Student: The target is a DUF4258 domain-containing protein from Mycobacteriales.

Target sequence: MTTLIIRGHPRRRMSQRGITEADILSALRACLLHRPGEDDALVHEGRVSARVLIVVTVERSCTGTLTIKTAMWK

Starting nanobody, numbered sequentially along the chain: QVQLQESGGGLVQAGGSLRLSCAVSGSISGILYMGWYRQAPGKQREFVASINVLGDRPYRDSVKGRFTISRDNAKNTVYLQMNSLKPEDTAVYYCNALKLLSRSTLELELYWGQGTQVTVSS

This is the structural model for those sequences.
Amino acid sequence: MTTLIIRGHPRRRMSQRGITEADILSALRACLLHRPGEDDALVHEGRVSARVLIVVTVERSCTGTLTIKTAMWK
Amino acid sequence: QVQLQESGGGLVQAGGSLRLSCAVSGSISGILYMGWYRQAPGKQREFVASINVLGDRPYRDSVKGRFTISRDNAKNTVYLQMNSLKPEDTAVYYCNALKLLSRSTLELELYWGQGTQVTVSS
């Protein structure tokens, strides 16, 4: 099992919500909707089994690279 | 790096059709989805359609039934067929792609094309 290295607060909140690295990857691969969010965030809604996971990404230091800010079940 | 180049925009009468293309080049392994957004003057950029690696093709409600997204993997090109065009579809259309850079850190990169103008006259 690959352990997800997510810095700081997002890992704590996702663990409290029962969200795994595999859930996040599944949602991104099965993305059903993506839209701009606040502060240059991108909001994804993707299928994980019979559920929908919301994954919010943010741009890291204006490099074009995105990291996971938060995730929550819809 | 991934480069996206849109083409196919132009001026068309209401009720007409256009087909947009988004050619993808560069390091394309790891792309999770590609999609189309649009932005009209004075409005926020809005989602139009996307296609993911599983073949799901979600659409904005206002274009469902009129627009069709498709992919030609041999040409690394994504298309947006736009039928029954209305003046409210007038916008700059942008292609984008989300790429997974690192599975272990879940780093992603979002690429945008330069946009192609679609103008629908009444």

Tutor: All structures and binding effects here are computed estimates, and none has been tested by experiment.

Student: What does E107I do in the nanobody's CDR3?

Tutor: Predicted affinity holds level. The glutamate only grazes target L66 and T67, and isoleucine finds no lasting partner, so there seems to be little to lose or gain. The starting sequence remains the working design.

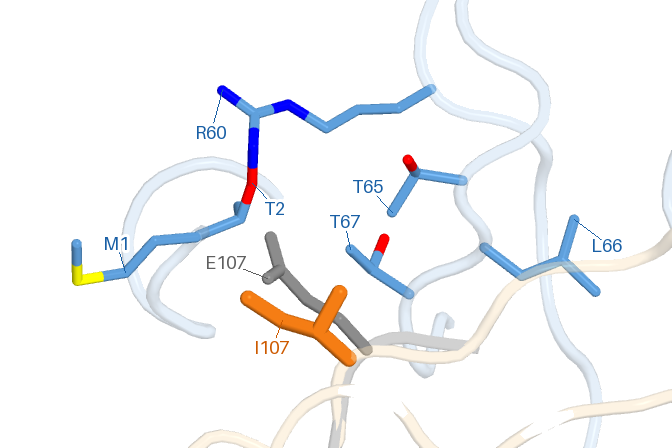
E107I near target L66 and T67, with the old side chain gray, the new one orange and target residues blue. In every panel, a dashed line is a polar contact in that particular model; the discussion ignores those that don't recur across predictions.

Student: And N52Y, in CDR2?

Tutor: It ranks far lower. Asparagine lies against target R29 and A30 and hydrogen-bonds to the backbone of C31. The mutant has no reliable modeled pose, but tyrosine is probably too long to make that bond and too bulky for the space.

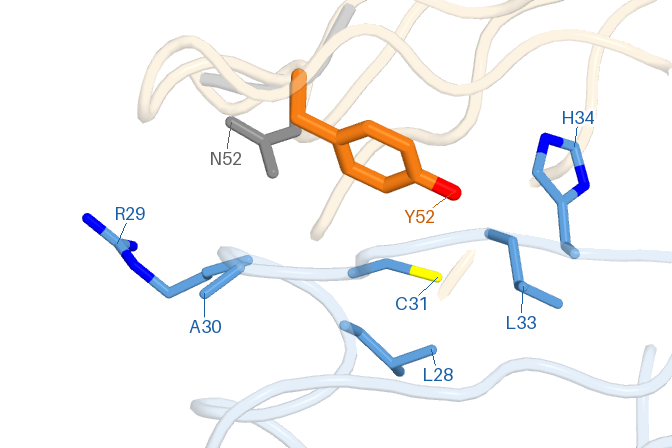
N52Y with target R29, A30 and C31.

Student: How does L54H fare in the same loop?

Tutor: It ranks about level and is not kept. Histidine retains leucine's contact with target A30 and adds R29, while binder F47 loses touch with target L33. These changes may offset each other.

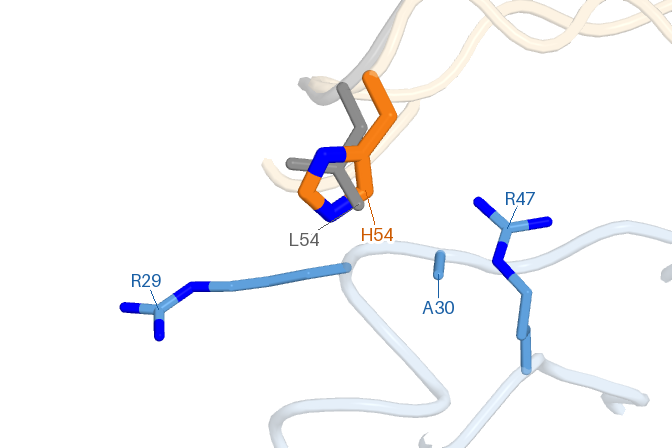
L54H with target R29, A30 and R47.

Student: What about N96L, at the base of CDR3?

Tutor: Predicted binding is essentially unchanged. Both side chains just brush target H34, so a nonpolar residue of similar size appears tolerable, without offering a reason to keep it.

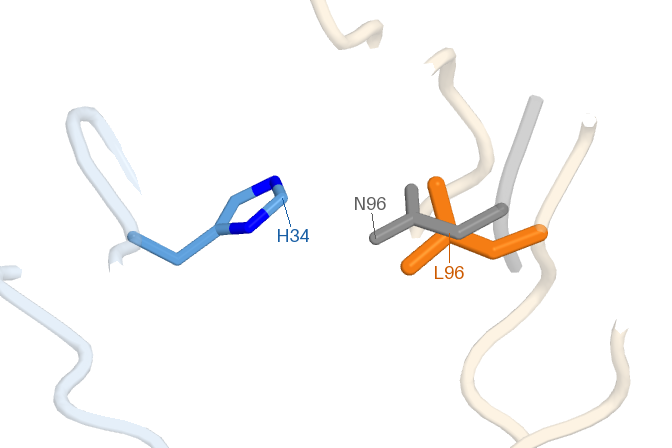
N96L beside target H34.

Student: Does E109L in CDR3 make a difference?

Tutor: Hardly any to predicted affinity. Glutamate skims target T63 and G64, and leucine skims G64 and T65. Neither engages closely, and the working design stays as it is.

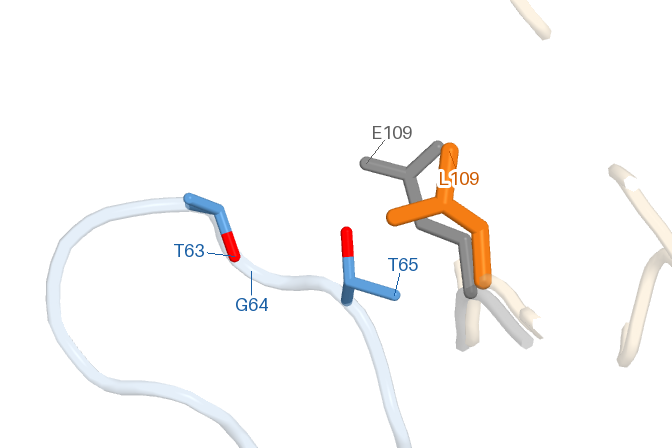
E109L with target T63, G64 and T65.

Student: What happens with D56N in CDR2?

Tutor: It is predicted to diminish binding. Aspartate rests against target L32 and forms a salt bridge with R47. The mutant cannot be placed with confidence, but since asparagine is nearly the same shape, the missing negative charge is the likely cause.

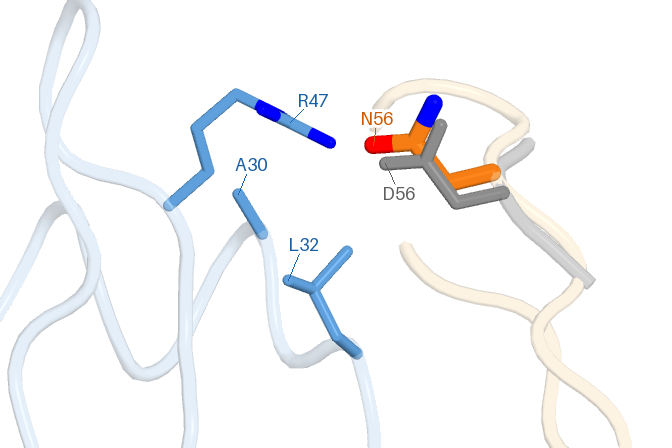
D56N with target A30, L32 and R47.

Student: How about Y33R in CDR1?

Tutor: Predicted affinity falls. Tyrosine sits against target C31, H34 and H44, hydrogen-bonding to H44. The mutant's pose is uncertain, though a flexible, charged arginine would plausibly fill this space less well than a flat aromatic ring.

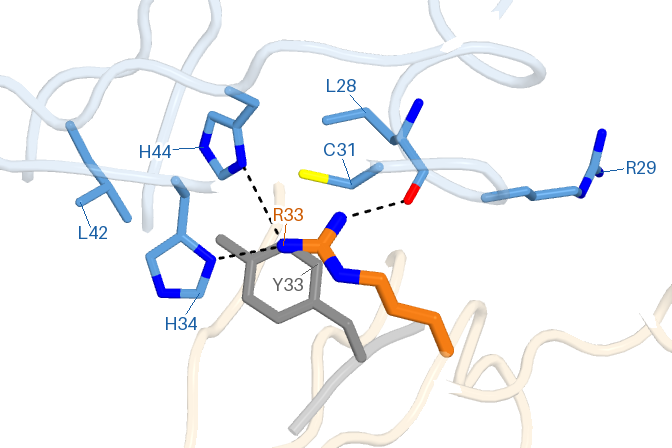
Y33R with target C31, H34 and H44.

Student: Where does L100F in CDR3 land?

Tutor: Lower than the working design. Both leucine and phenylalanine touch target L25, and binder L32 even gains contact with target R29, so the contacts do not explain the drop.

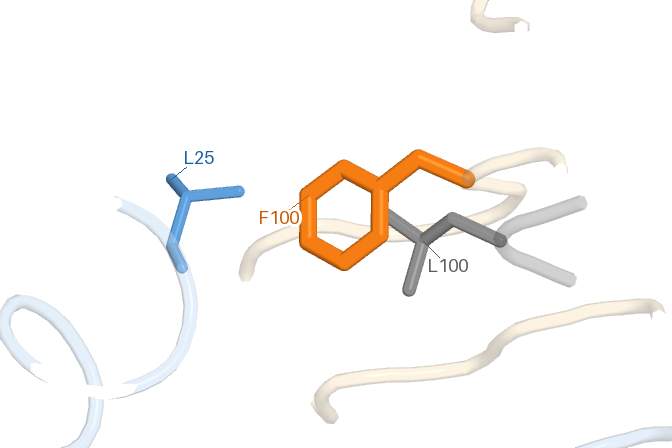
L100F beside target L25.

Student: What does N96Y do at the CDR3 base?

Tutor: This mutant ranks lower, and its placement is unreliable. Asparagine only brushes target H34. Since leucine is tolerated here, tyrosine's bulk is a likelier problem than the loss of the amide.

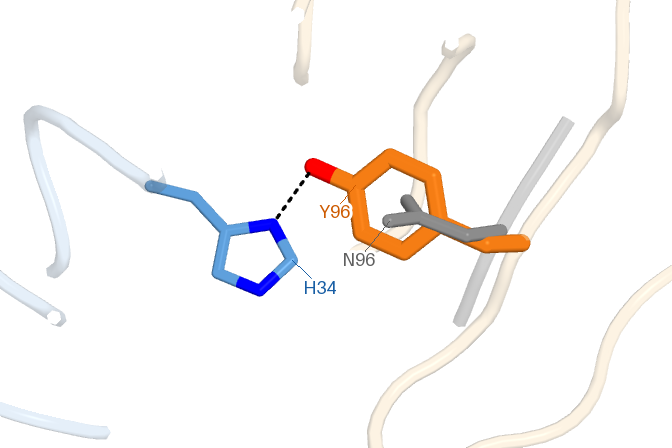
N96Y beside target H34.

Student: And L101T, also in CDR3?

Tutor: Predicted affinity stays about where it is. Neither residue holds a persistent contact with the target, which probably explains the indifference. The leucine stays.

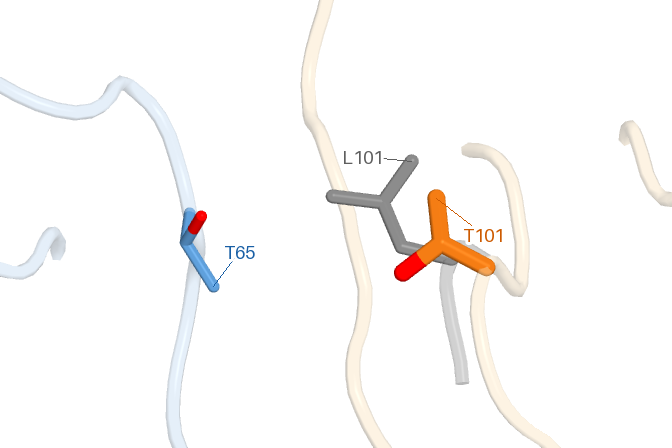
L101T with target T65.

Student: What comes of L110I, further along that loop?

Tutor: It ranks much the same. Isoleucine keeps leucine's contacts with target L42 and L66 and adds G64, including a hydrogen bond between backbones. Binder L108 also gains contact with target L66, and binder E109 with target G64. The extra contacts bring no predicted advantage, so the mutation is left behind.

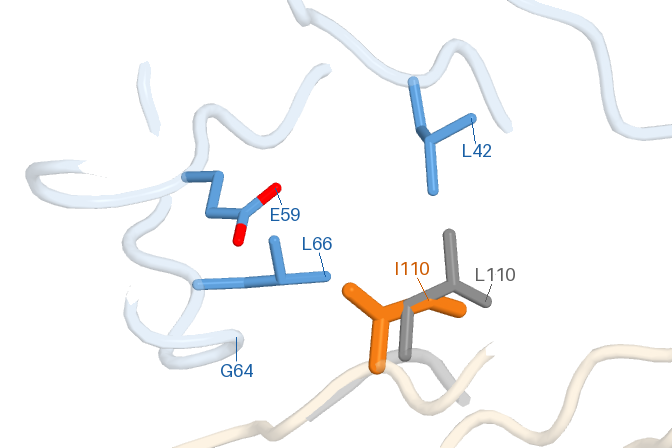
L110I with target L42, G64 and L66.

Student: How does S50E in CDR2 compare?

Tutor: Predicted affinity falls sharply. The small serine fits against target H34, and no dependable pose emerges with glutamate. A longer, charged side chain probably crowds this spot and is costly to bury.

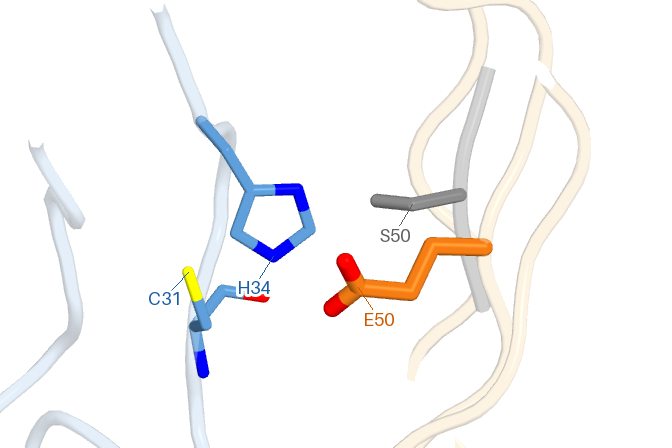
S50E with target C31 and H34.

Student: What is the effect of L106N in CDR3?

Tutor: It is predicted to diminish binding. Leucine nestles among target I24, L25 and I68. Asparagine keeps only L25 of these and hydrogen-bonds to E21. Contacts shift elsewhere too: binder L32, N52 and D56 lose target L28, A30 and L32, respectively, while binder Y37, F47 and L98 gain target L42, R35 and L28. A polar bond seems a poor substitute for a hydrophobic anchor.

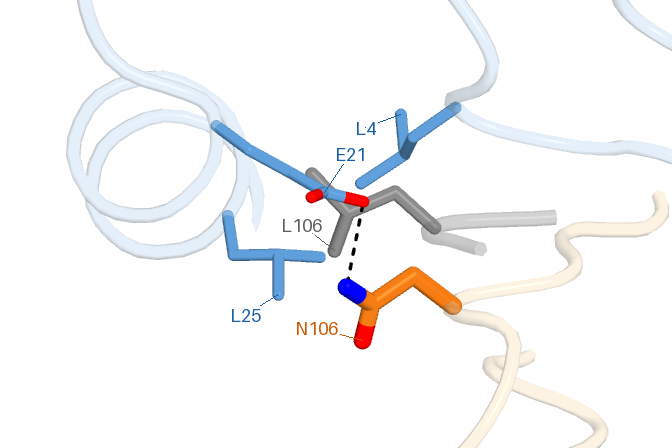
L106N with target L4, E21 and L25, the old binder laid onto the new pose.

Student: And L108Y, two residues on?

Tutor: That ranks far lower. Leucine leans on target L28 while its backbone hydrogen-bonds to that of L66. The mutant has no trustworthy pose, but a bigger ring with a polar tip may not fit while those backbones stay paired.

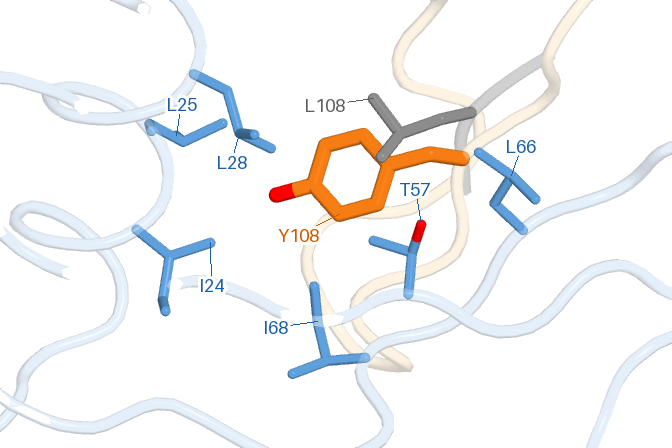
L108Y with target L25, L28, L66 and I68.

Student: What about T105S in the same loop?

Tutor: There is little change in predicted binding. Threonine grazes target I5, serine grazes L4 and I6, and binder N52 loses contact with target R29. The methyl group looks dispensable, but the working design is unchanged.

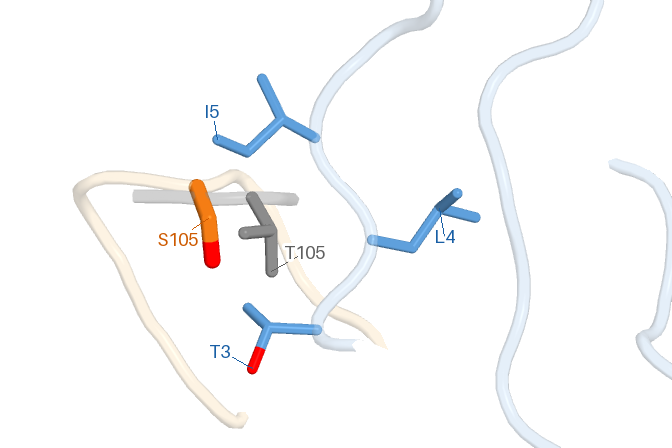
T105S with target T3, L4 and I5.

Student: How does L54A in CDR2 turn out?

Tutor: It is predicted to boost binding, and it joins the working design. Alanine keeps leucine's contact with target A30 and adds a backbone-to-backbone hydrogen bond with R29, although binder L110 loses target L66. Given that histidine is neutral here, a large side chain seems unnecessary, and a small one may let the loop settle closer.

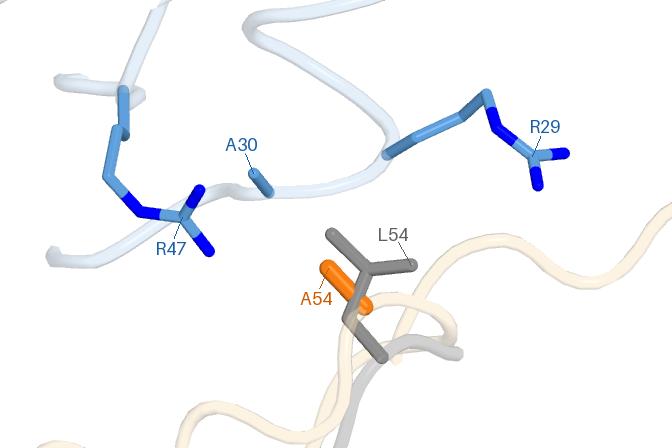
L54A with target R29, A30 and R47.

Student: With L54A in place, what does Y33R do in CDR1?

Tutor: Predicted affinity falls steeply. Tyrosine again contacts target C31, H34 and H44, with a hydrogen bond to H44, and arginine again leaves the pose uncertain. A loss in both backgrounds suggests that the ring matters.

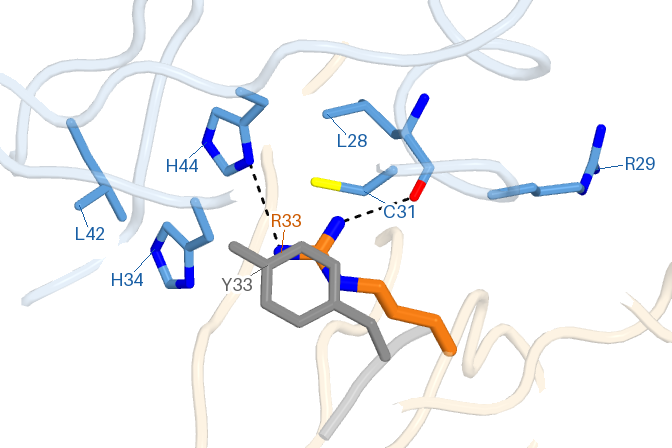
Y33R in the L54A background, with target C31, H34 and H44.

Student: And its CDR1 neighbor, with L32R?

Tutor: The mutant ranks far below the working design. Binder L32 makes a hydrophobic contact with target L28. No convincing pose is found for arginine, which would presumably put a charge against that leucine and near the positive target R29.

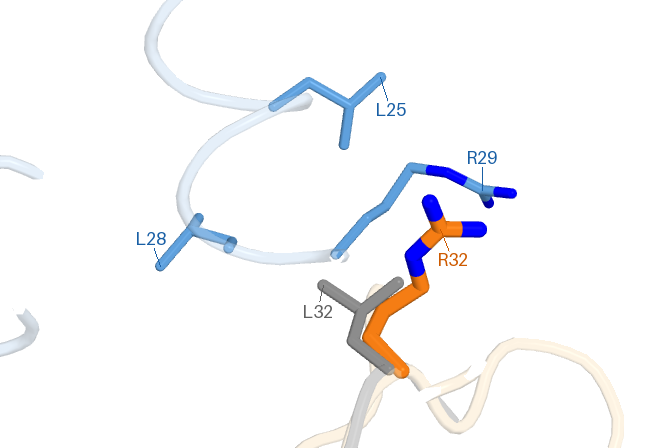
L32R with target L25, L28 and R29, the variant laid onto the earlier design's pose.

Student: What does L98K do in CDR3?

Tutor: Predicted affinity rises, and the mutation is carried forward. Leucine simply touches target H44, whereas lysine keeps that contact and adds a hydrogen bond through its amine. Binder Y33 gives up H44, now lying against target L32 and L33 and bonding to the L32 backbone, while binder F47 loses target H34. The gain may reflect both the new lysine bond and the rearranged tyrosine.

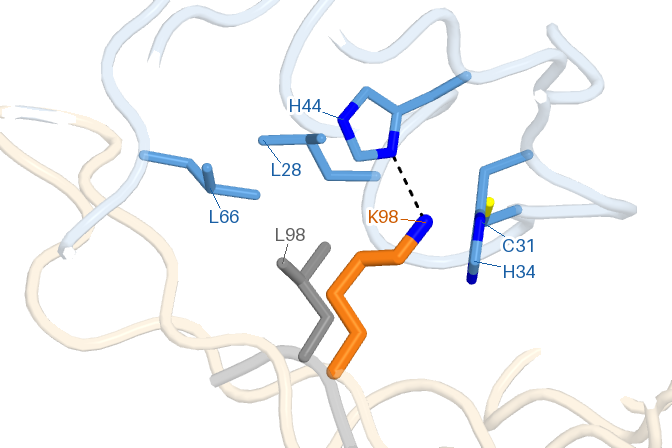
L98K with target L28, H34 and H44.

Student: Which design is best overall?

Tutor: The one carrying L54A+L98K. It ranks far higher than the start, though its predicted interface is only moderately confident.

Final sequence: QVQLQESGGGLVQAGGSLRLSCAVSGSISGILYMGWYRQAPGKQREFVASINVAGDRPYRDSVKGRFTISRDNAKNTVYLQMNSLKPEDTAVYYCNAKKLLSRSTLELELYWGQGTQVTVSS

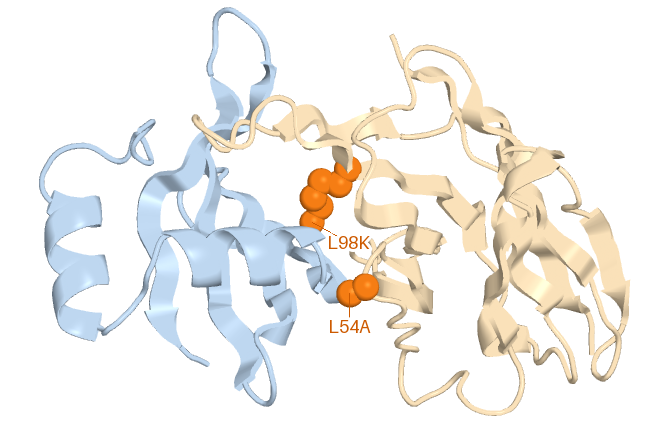
The whole final complex, with the target pale blue, the binder pale orange and side chains that differ from the start as orange spheres.

Student: So what does this target want from a binder?

Tutor: The predictions favor a close fit along the target strand from A30 to H34. That means an aromatic ring at binder Y33 and compact polar residues at S50 and N52, all of which hydrogen-bond to the target backbone in the final model. Binder Y37 also bonds to target H34, though it is never varied. Alanine is preferred at binder position 54, although its backbone bond to target R29 is absent from the final model. A negative charge at binder D56 suits target R47, and binder K98 supplies a hydrogen bond to target H44.

The hydrophobic surface around target I24, L25, L28, L66 and I68 favors leucines at binder positions 32, 100, 106 and 108. The predictions argue against larger rings at binder 52, 96, 100 and 108, arginine at 32 or 33, glutamate at 50, and asparagine at 56 or 106. The swaps at binder 101, 105, 107, 109 and 110 make little predicted difference, so extra hydrophobicity or extra contacts alone do not guarantee a higher rank.